The target is a phosphotyrosine protein phosphatase I domain-containing protein from Marinilabiliaceae.

Target sequence: MKKILVFSNKNSARSQMLQGWLSYYLKDKAEVMSAGNHVEPINMLAQKAMMESVIDINKYTSKNISEYNHVFFDYLIIVDHTKTDDIILNHEPAEIISHPFENPGLAEGTDMEKLRSYREICNDIEDYAMEFAMKHFNLFQ

Starting nanobody, numbered sequentially: QLQLVESGGGLVQAGGSMRLSCAASRNIYNFIMGWHRQAPGKQRELVAKIARAYPEYADSVKGRFTISRDNTKNTVYLQMNSLKVEDTAVYYCAAYDFREDALYWGQGTQVTVSS

Modelled complex:
Amino acid sequence: MKKILVFSNKNSARSQMLQGWLSYYLKDKAEVMSAGNHVEPINMLAQKAMMESVIDINKYTSKNISEYNHVFFDYLIIVDHTKTDDIILNHEPAEIISHPFENPGLAEGTDMEKLRSYREICNDIEDYAMEFAMKHFNLFQ
Amino acid sequence: QLQLVESGGGLVQAGGSMRLSCAASRNIYNFIMGWHRQAPGKQRELVAKIARAYPEYADSVKGRFTISRDNTKNTVYLQMNSLKVEDTAVYYCAAYDFREDALYWGQGTQVTVSS
């Protein structure tokens, strides 16, 4: 079973959403985790956007990368602009992928306008999760 | 149940072009869609597949074939250009459903490339 680590600095939105989508599409084909360097609680608008797609991440937690020091990952996916050198793991991942998404937390405006930014990024992340699953898990053979 | 019906096959001269269509019986937005082919006496092989807007191709057809989809018509296309005799095969539309972990096949359409 392949192990995937999804990384963003806060582990509060983008990495949580991609963890949710990859877990949905890959099911038992992979174990998907997420972590960050300076973690913050899971963003409520990210949870809401994911739940609108019927993906419940309410039980997910934000985790510091140090919780995974001893784990070997087949994939490290970096979804913000954090540099690889700033991500410290005892075991080099087999493949490191940088795929930054826009930060939905930078949106201004009403609560509805902010939620719209989270929805857009959530959709972009779903599209990427499908592409990743197709490309790396040899689906459709 | 998902049903797939191919059309557009036939006889074409080497160097020519042909477009295959695959009509699906329901919405295909959440499927990986694609095309396989089987030449006489050979095993079925992947030709092209597409997840949302992200296509992948077998090396033997890169630059000559293009897969696309129109979700509003529940249809997938294979545009085949610069056809070669070795492209002669039965072409099958296929769909993969992530949620059911199931693969669905069409009945196939014959493509014959004459020299």
């Amino acid at each position: 079973m392949k192990k995937i680590l999804v990384f963003s600095n806060k582990n509060s939105a983008r990495s949580q959403m991609l963890q949710g989508w990859l877990s949905y599409y890959l099911k038992d084909k992979a174990e998907v985790m997420s972590a960050g360097n300076h973690v913050e609680p899971i963003n409520m608008l990210a949870q809401k956007a994911m739940m609108e797609s019927v993906i419940d991440i309410n039980k997910y937690t934000s985790k510091n990368i140090s919780e995974y020091n001893h784990v070997f990952f087949d994939y490290l996916i970096i979804v913000d602009h954090t540099k690889t050198d700033d991500i410290i793991l005892n075991h080099e991942p087999a493949e490191i992928i940088s795929h930054p998404f826009e930060n939905p937390g930078l949106a201004e405006g009403t609560d509805m306008e902010k939620l719209r930014s989270y929805r857009e990024i959530c959709n972009d992340i779903e599209d990427y999760a499908m592409e990743f699953a197709m490309k790396h898990f040899n689906l459709f053979q | 149940q998902l049903q797939l019906v191919e059309s557009g096959g036939g006889l074409v001269q080497a160097g020519g072009s042909m477009r295959l269509s695959c009509a699906a019986s329901r919405n295909i937005y959440n499927f990986i869609m694609g095309w396989h082919r089987q030449a006489p006496g050979k095993q079925r092989e992947l030709v092209a597949k597409i997840a949302r807007a992200y296509p992948e191709y077998a090396d033997s057809v890169k630059g000559r074939f293009t897969i696309s989809r129109d979700n509003t018509k529940n249809t997938v296309y294979l545009q085949m250009n610069s056809l070669k005799v070795e492209d002669t095969a039965v072409y099958y539309c296929a769909a993969y459903d992530f949620r059911e972990d199931a693969l669905y096949w069409g009945q196939g359409t014959q493509v014959t490339v004459s020299s």

Every structure and outcome here reflects a computed view of the interface, not a laboratory measurement.

## Variant 1: position 98

The first mutation puts tyrosine in place of Phe98, a CDR3 residue nestled against the target's Tyr25, Met130, Ala133 and Leu139. Relative to the starting nanobody, predicted affinity decreases sharply. No reliable binding arrangement emerges, perhaps because this largely nonpolar site cannot accommodate a hydroxyl. The starting sequence remains the working design.

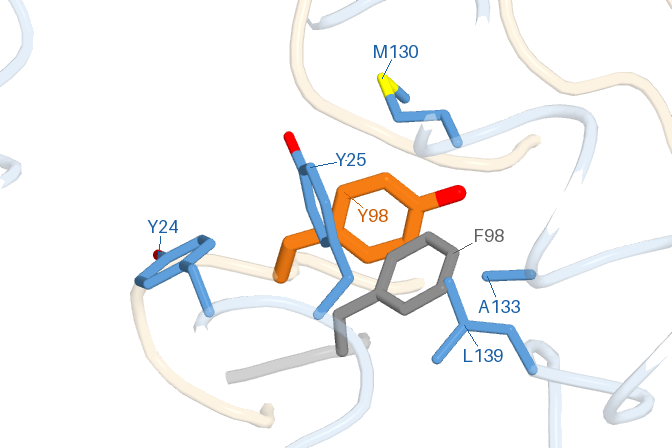
Tyrosine (orange) in place of Phe98 (gray), with target residues in blue, including Tyr25, Met130, Ala133 and Leu139. The close-ups each come from a single predicted structure, whose polar contacts are dashed; only those that persist from model to model count as bonds in the text.

## Variant 2: position 52

Next comes leucine in place of Arg52, which reaches from CDR2 to form salt bridges with target Glu126 and Asp127 and touch Met130. This variant shows a large predicted loss in affinity and is dropped. Its placement is uncertain, but a branched, greasy side chain may sit poorly beside acids.

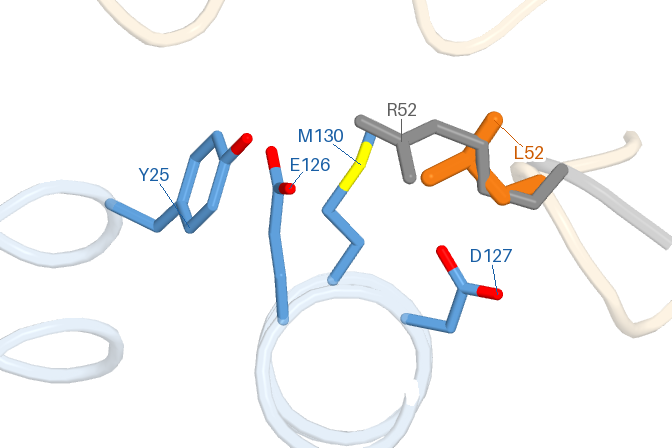
Leucine in place of Arg52, overlaid on the earlier complex near target Glu126, Asp127 and Met130.

## Variant 3: position 96

Serine in place of Tyr96 removes a CDR3 ring that rests on target Leu139 and Phe140. The modelled variant seems to bind far less strongly than the working design. No dependable complex results, and serine is probably too small and polar to cover these hydrophobic residues.

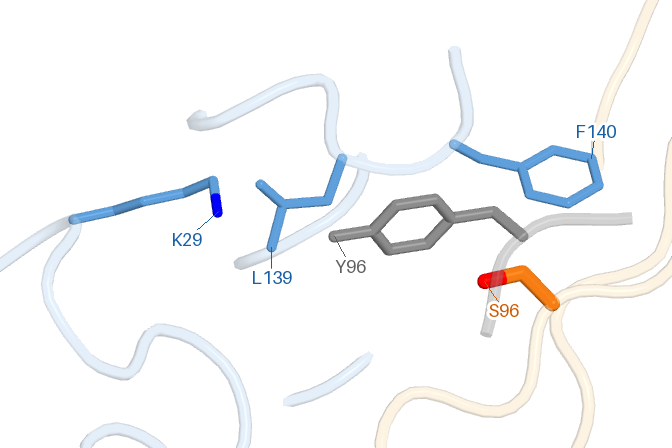
Serine in place of Tyr96, near target Lys29, Leu139 and Phe140.

## Variant 4: positions 31 and 54

This variant has leucine in place of Phe31, which grazes target Met130, and glycine in place of Tyr54, which lies against target Glu131. Introducing both greatly lowers predicted affinity, so neither is kept. Leu31 makes no consistent contact, Gly54 only brushes target Met134, and binder Tyr96 loses target Phe140. Thinner packing may be responsible, though neither mutation can be singled out.

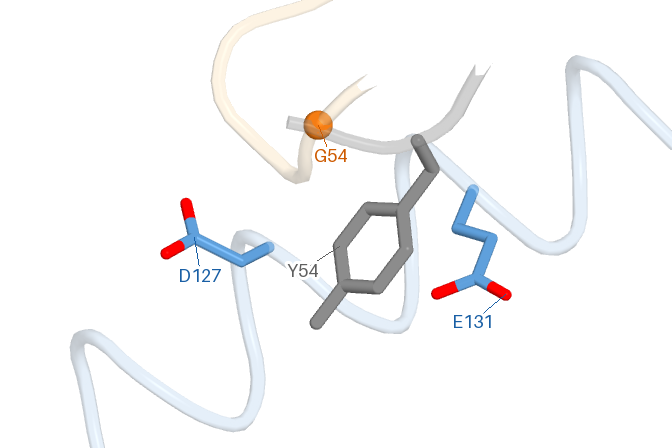
Glycine in place of Tyr54, near target Asp127 and Glu131.

## Variant 5: position 103

Arginine in place of Leu103 alters a CDR3 contact with target Phe140. The predicted direction for binding is steeply downward, and leucine stays. Arg103 hydrogen-bonds to the backbone of target Leu139 but does not pack against Phe140, while binder Arg99 loses its hydrogen bond to target Tyr24. The new bond apparently cannot repay these losses.

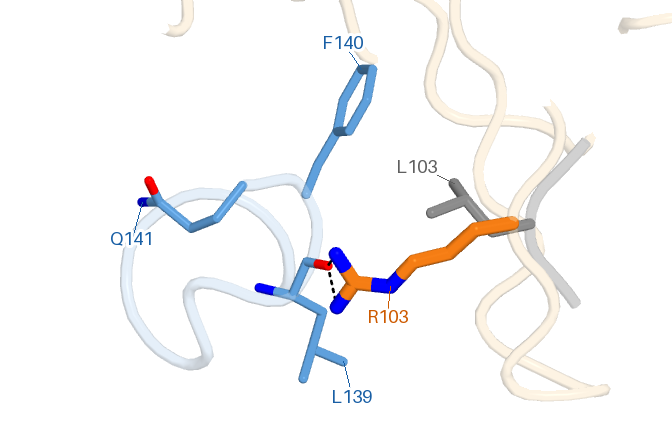
Arginine in place of Leu103, near target Leu139, Phe140 and Gln141.

## Variant 6: positions 54 and 103

Here the binder takes phenylalanine in place of Tyr54 and lysine in place of Leu103, which contact target Glu131 and Phe140 respectively. So edited, it is expected to bind about as strongly, and the working design stands. Phe54 lies against target Asp127 and Glu131, while Lys103 skims the target's C-terminal residues. Both mutations may be harmless, or their effects may cancel.

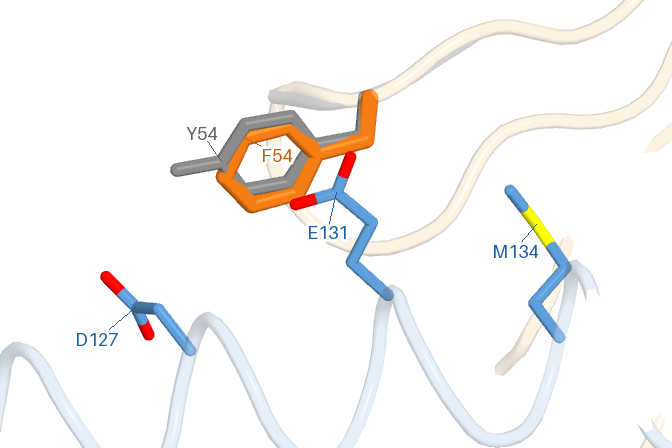
Phenylalanine in place of Tyr54, near target Asp127, Glu131 and Met134.

## Variant 7: position 52

Glycine in place of Arg52 removes the side chain that pairs with target Glu126 and Asp127. Predicted affinity increases, and this becomes the working design. Gly52 makes only faint contact, but binder Tyr29 now leans on target Glu126, and binder Arg99 shifts its hydrogen bond to the backbone of target Tyr24. Since leucine also removes the charge yet fares badly, the benefit probably comes from extra room or backbone freedom.

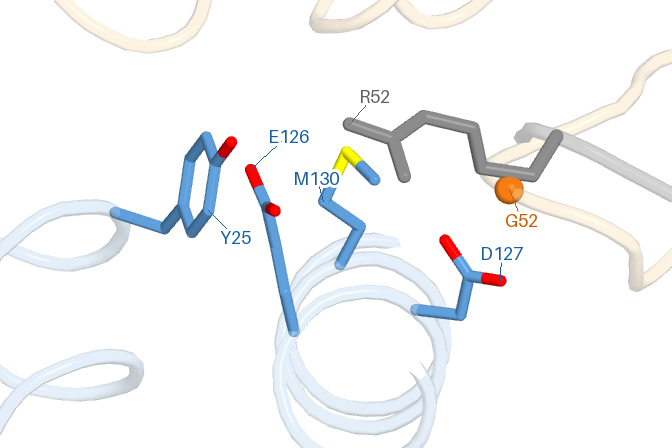
Glycine in place of Arg52, near target Glu126, Asp127 and Met130.

## Variant 8: position 98

With Gly52 present, tyrosine in place of Phe98 is tried again, at the ring that meets target Tyr25, Met130, Ala133 and Leu139. The result is a large computed loss in affinity, and phenylalanine stays. Once more the binder cannot be placed reliably, suggesting that the hydroxyl causes a local problem in either background.

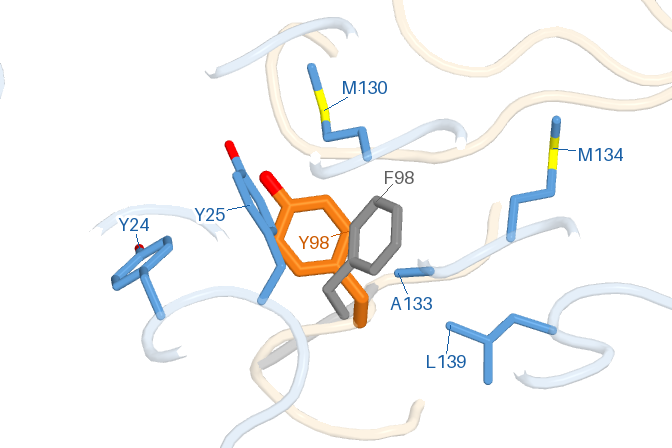
Tyrosine in place of Phe98, overlaid on the earlier complex near target Tyr25, Met130, Ala133 and Leu139.

## Variant 9: position 96

Phenylalanine in place of Tyr96 takes the hydroxyl off the ring covering target Leu139 and Phe140. In the prediction, this variant appears to bind much less strongly than the working design. The ring keeps its partners, so its own contacts do not explain the drop. The effect may be indirect, as binder His36 and Leu46 lose packing against target Gln141 and Phe140 respectively.

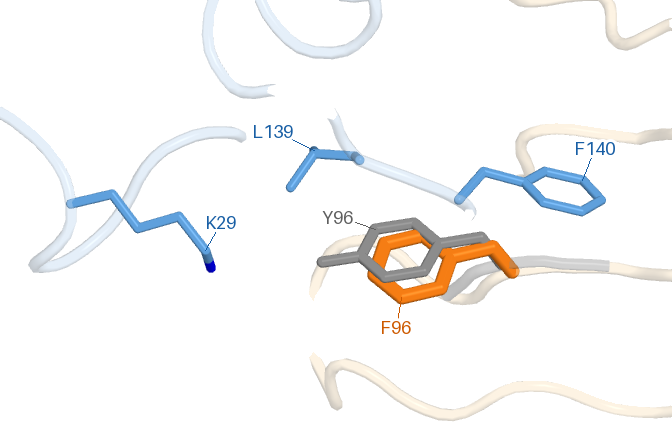
Phenylalanine in place of Tyr96, near target Lys29, Leu139 and Phe140.

## Variant 10: position 103

Valine in place of Leu103 shortens a side chain resting on target Phe140. Introducing it raises predicted affinity, and it joins Gly52 in the working design. Val103 still meets Phe140, and binder Tyr54 trades target Asp127 for Met134. A compact nonpolar group may let the surfaces settle better. The binder's His36 and Leu46 lose the same packing as in the previous variant, so that loss alone is unlikely to decide either result.

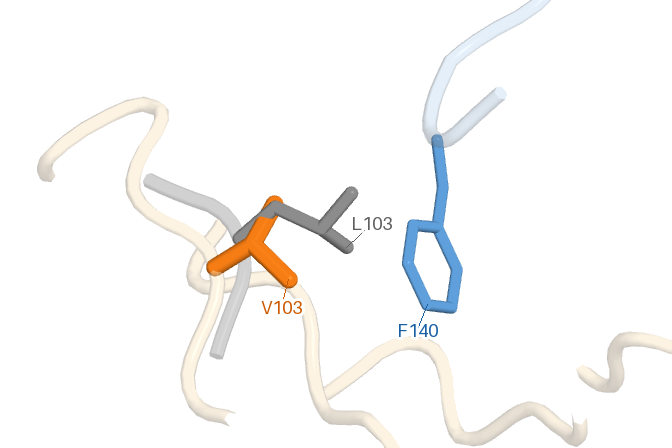
Valine in place of Leu103, beside target Phe140.

## Variant 11: position 99

Tryptophan in place of Arg99 changes a CDR3 residue that lies along target Tyr24 and Lys27 and hydrogen-bonds with both. Predicted binding moves sharply downward, so arginine stays. Trp99 keeps these neighbors, though its hydrogen bond moves from the backbone of Tyr24 to the side chain, and binder Phe98 loses target Ala133. The rigid indole may nudge the loop out of position.

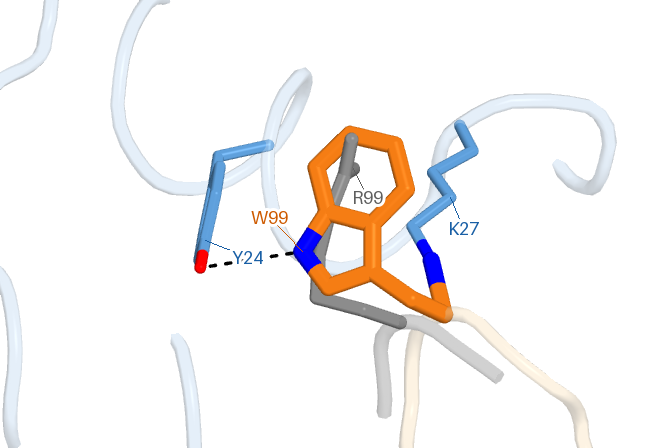
Tryptophan in place of Arg99, near target Tyr24 and Lys27.

## Variant 12: positions 29 and 54

This variant combines arginine in place of Tyr29 with serine in place of Tyr54. Tyr29, in CDR1, hydrogen-bonds to target Glu126 and Asp127 and touches Met130, while Tyr54 covers target Glu131, Met134 and Lys135. With these mutations the binder is expected to bind more strongly, and both are carried forward.

Arg29 forms salt bridges with target Glu126 and Asp127 and a hydrogen bond to the backbone of Asn123. Ser54 retains contact with target Glu131. Charge pairing is a plausible reason for the gain, but neither mutation is tested alone.

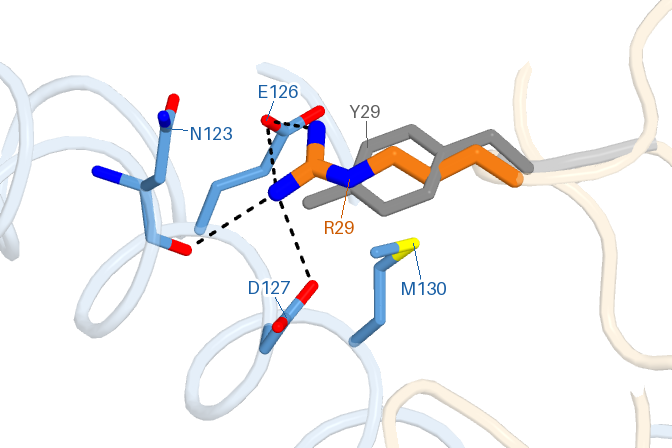
Arginine in place of Tyr29, near target Asn123, Glu126 and Asp127.

## Variant 13: positions 29 and 100

Glycine goes in place of both Arg29, the partner of target Asn123, Glu126 and Asp127, and Glu100, which lightly touches target Lys27. Against the working design, predicted affinity decreases greatly. No trustworthy arrangement is found. Lost salt bridges, looser loops or both could be responsible.

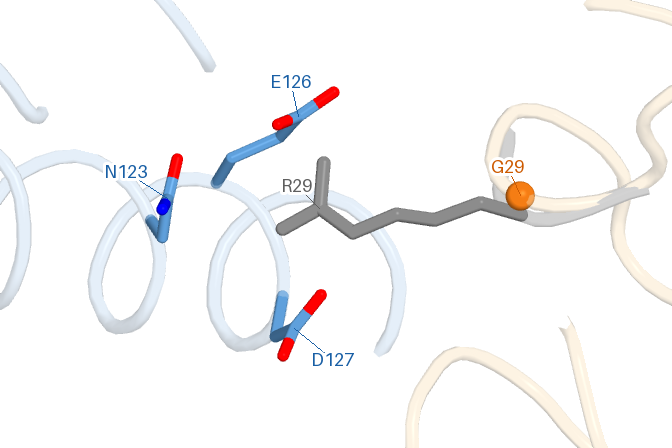
Glycine in place of Arg29, overlaid on the earlier complex near target Asn123, Glu126 and Asp127.

## Variant 14: position 32

Tryptophan in place of Ile32 enlarges a CDR1 residue set against target Met134, Leu139 and Phe140. The variant shows a heavy predicted loss in affinity and is set aside. Trp32 keeps those contacts, adds target Ala133 and hydrogen-bonds to the backbone of Met130. However, binder His36 and Phe98 lose hydrogen bonds to target Gln141 and Lys27 respectively, suggesting that central bulk disturbs the surrounding fit.

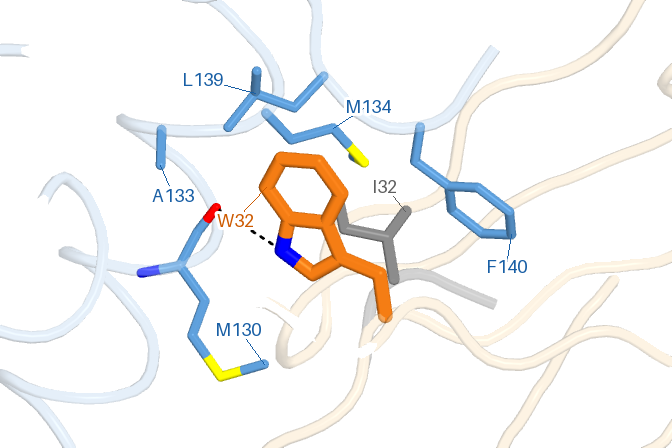
Tryptophan in place of Ile32, near target Met130, Ala133, Met134, Leu139 and Phe140.

## Variant 15: position 52

Arginine in place of Gly52 restores the original residue where glycine just brushes target Asp127 and Glu131. The modelled variant seems to bind far less strongly than the working design. Arg52 regains its salt bridges to target Glu126 and Asp127, but binder Arg29 loses its bond to target Asn123, and binder Ile32 loses target Leu139. The arginines may compete, although glycine's advantage before Arg29 is present also points to crowding at position 52 itself.

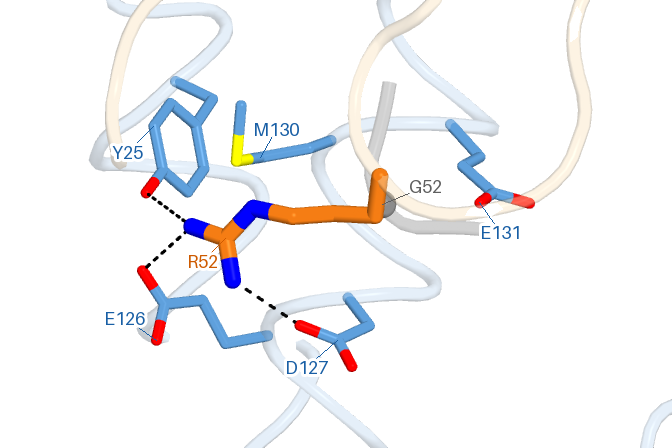
Arginine in place of Gly52, near target Glu126, Asp127, Met130 and Glu131.

## Variant 16: positions 33 and 34

Tyrosine in place of Met33 and valine in place of Gly34 enlarge residues that scarcely reach target Phe140. Introducing the pair lowers predicted affinity substantially, and neither is kept. Without a reliable complex, contacts offer no explanation, though either mutation might strain the nanobody's fold or crowd Phe140.

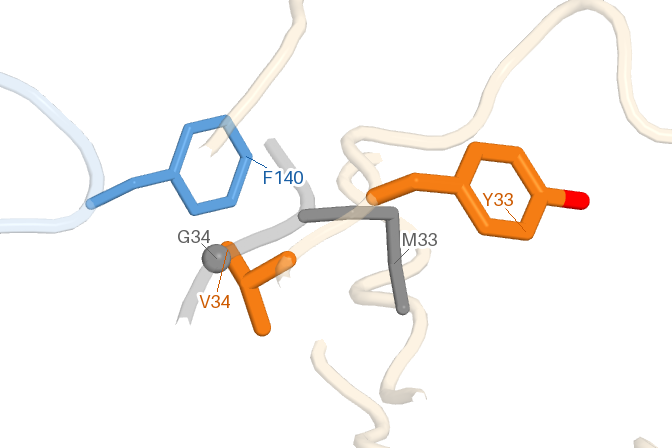
Tyrosine in place of Met33 and valine in place of Gly34, near target Phe140.

## What the predictions favor

The best design is variant 12, which carries Arg29, Gly52, Ser54 and Val103 and is predicted to bind far more strongly than the starting nanobody.

Final sequence: QLQLVESGGGLVQAGGSMRLSCAASRNIRNFIMGWHRQAPGKQRELVAKIAGASPEYADSVKGRFTISRDNTKNTVYLQMNSLKVEDTAVYYCAAYDFREDAVYWGQGTQVTVSS

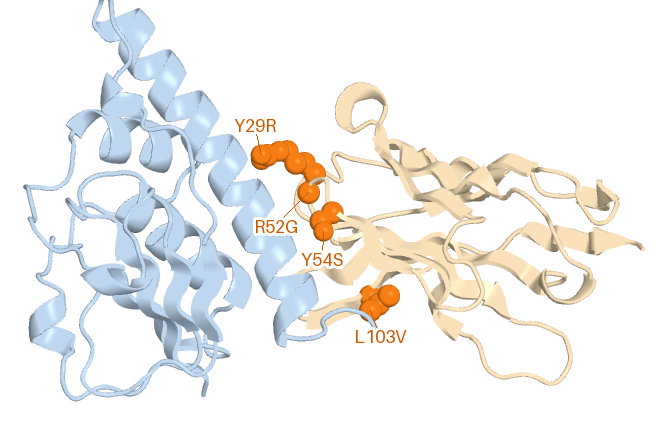
The final complex, with the target pale blue, the binder pale orange and side chains that differ from the start as orange spheres.

The predictions favor a closely fitted nonpolar surface over target Met130, Ala133, Met134, Leu139 and Phe140. On the binder, that means a moderately sized isoleucine at 32, tyrosine at 96, phenylalanine at 98 and a compact valine at 103, supported by His36 and Lys49.

Around this center, they favor matched charges and hydrogen bonds. Binder Arg29 meets target Glu126 and Asp127, binder Asp101 meets target Lys27 and Lys29, and binder Arg99 reaches the backbone of target Tyr24. Position 52 does best as glycine, and serine is acceptable at 54 alongside Arg29.

They disfavor extra bulk at binder position 32 or at 33 and 34 together, leucine or arginine at 52, tryptophan at 99 and arginine at 103. Even swapping tyrosine and phenylalanine at 96 or 98 is costly. Added contacts, salt bridges included, appear to help only when the rest of the interface can accommodate them.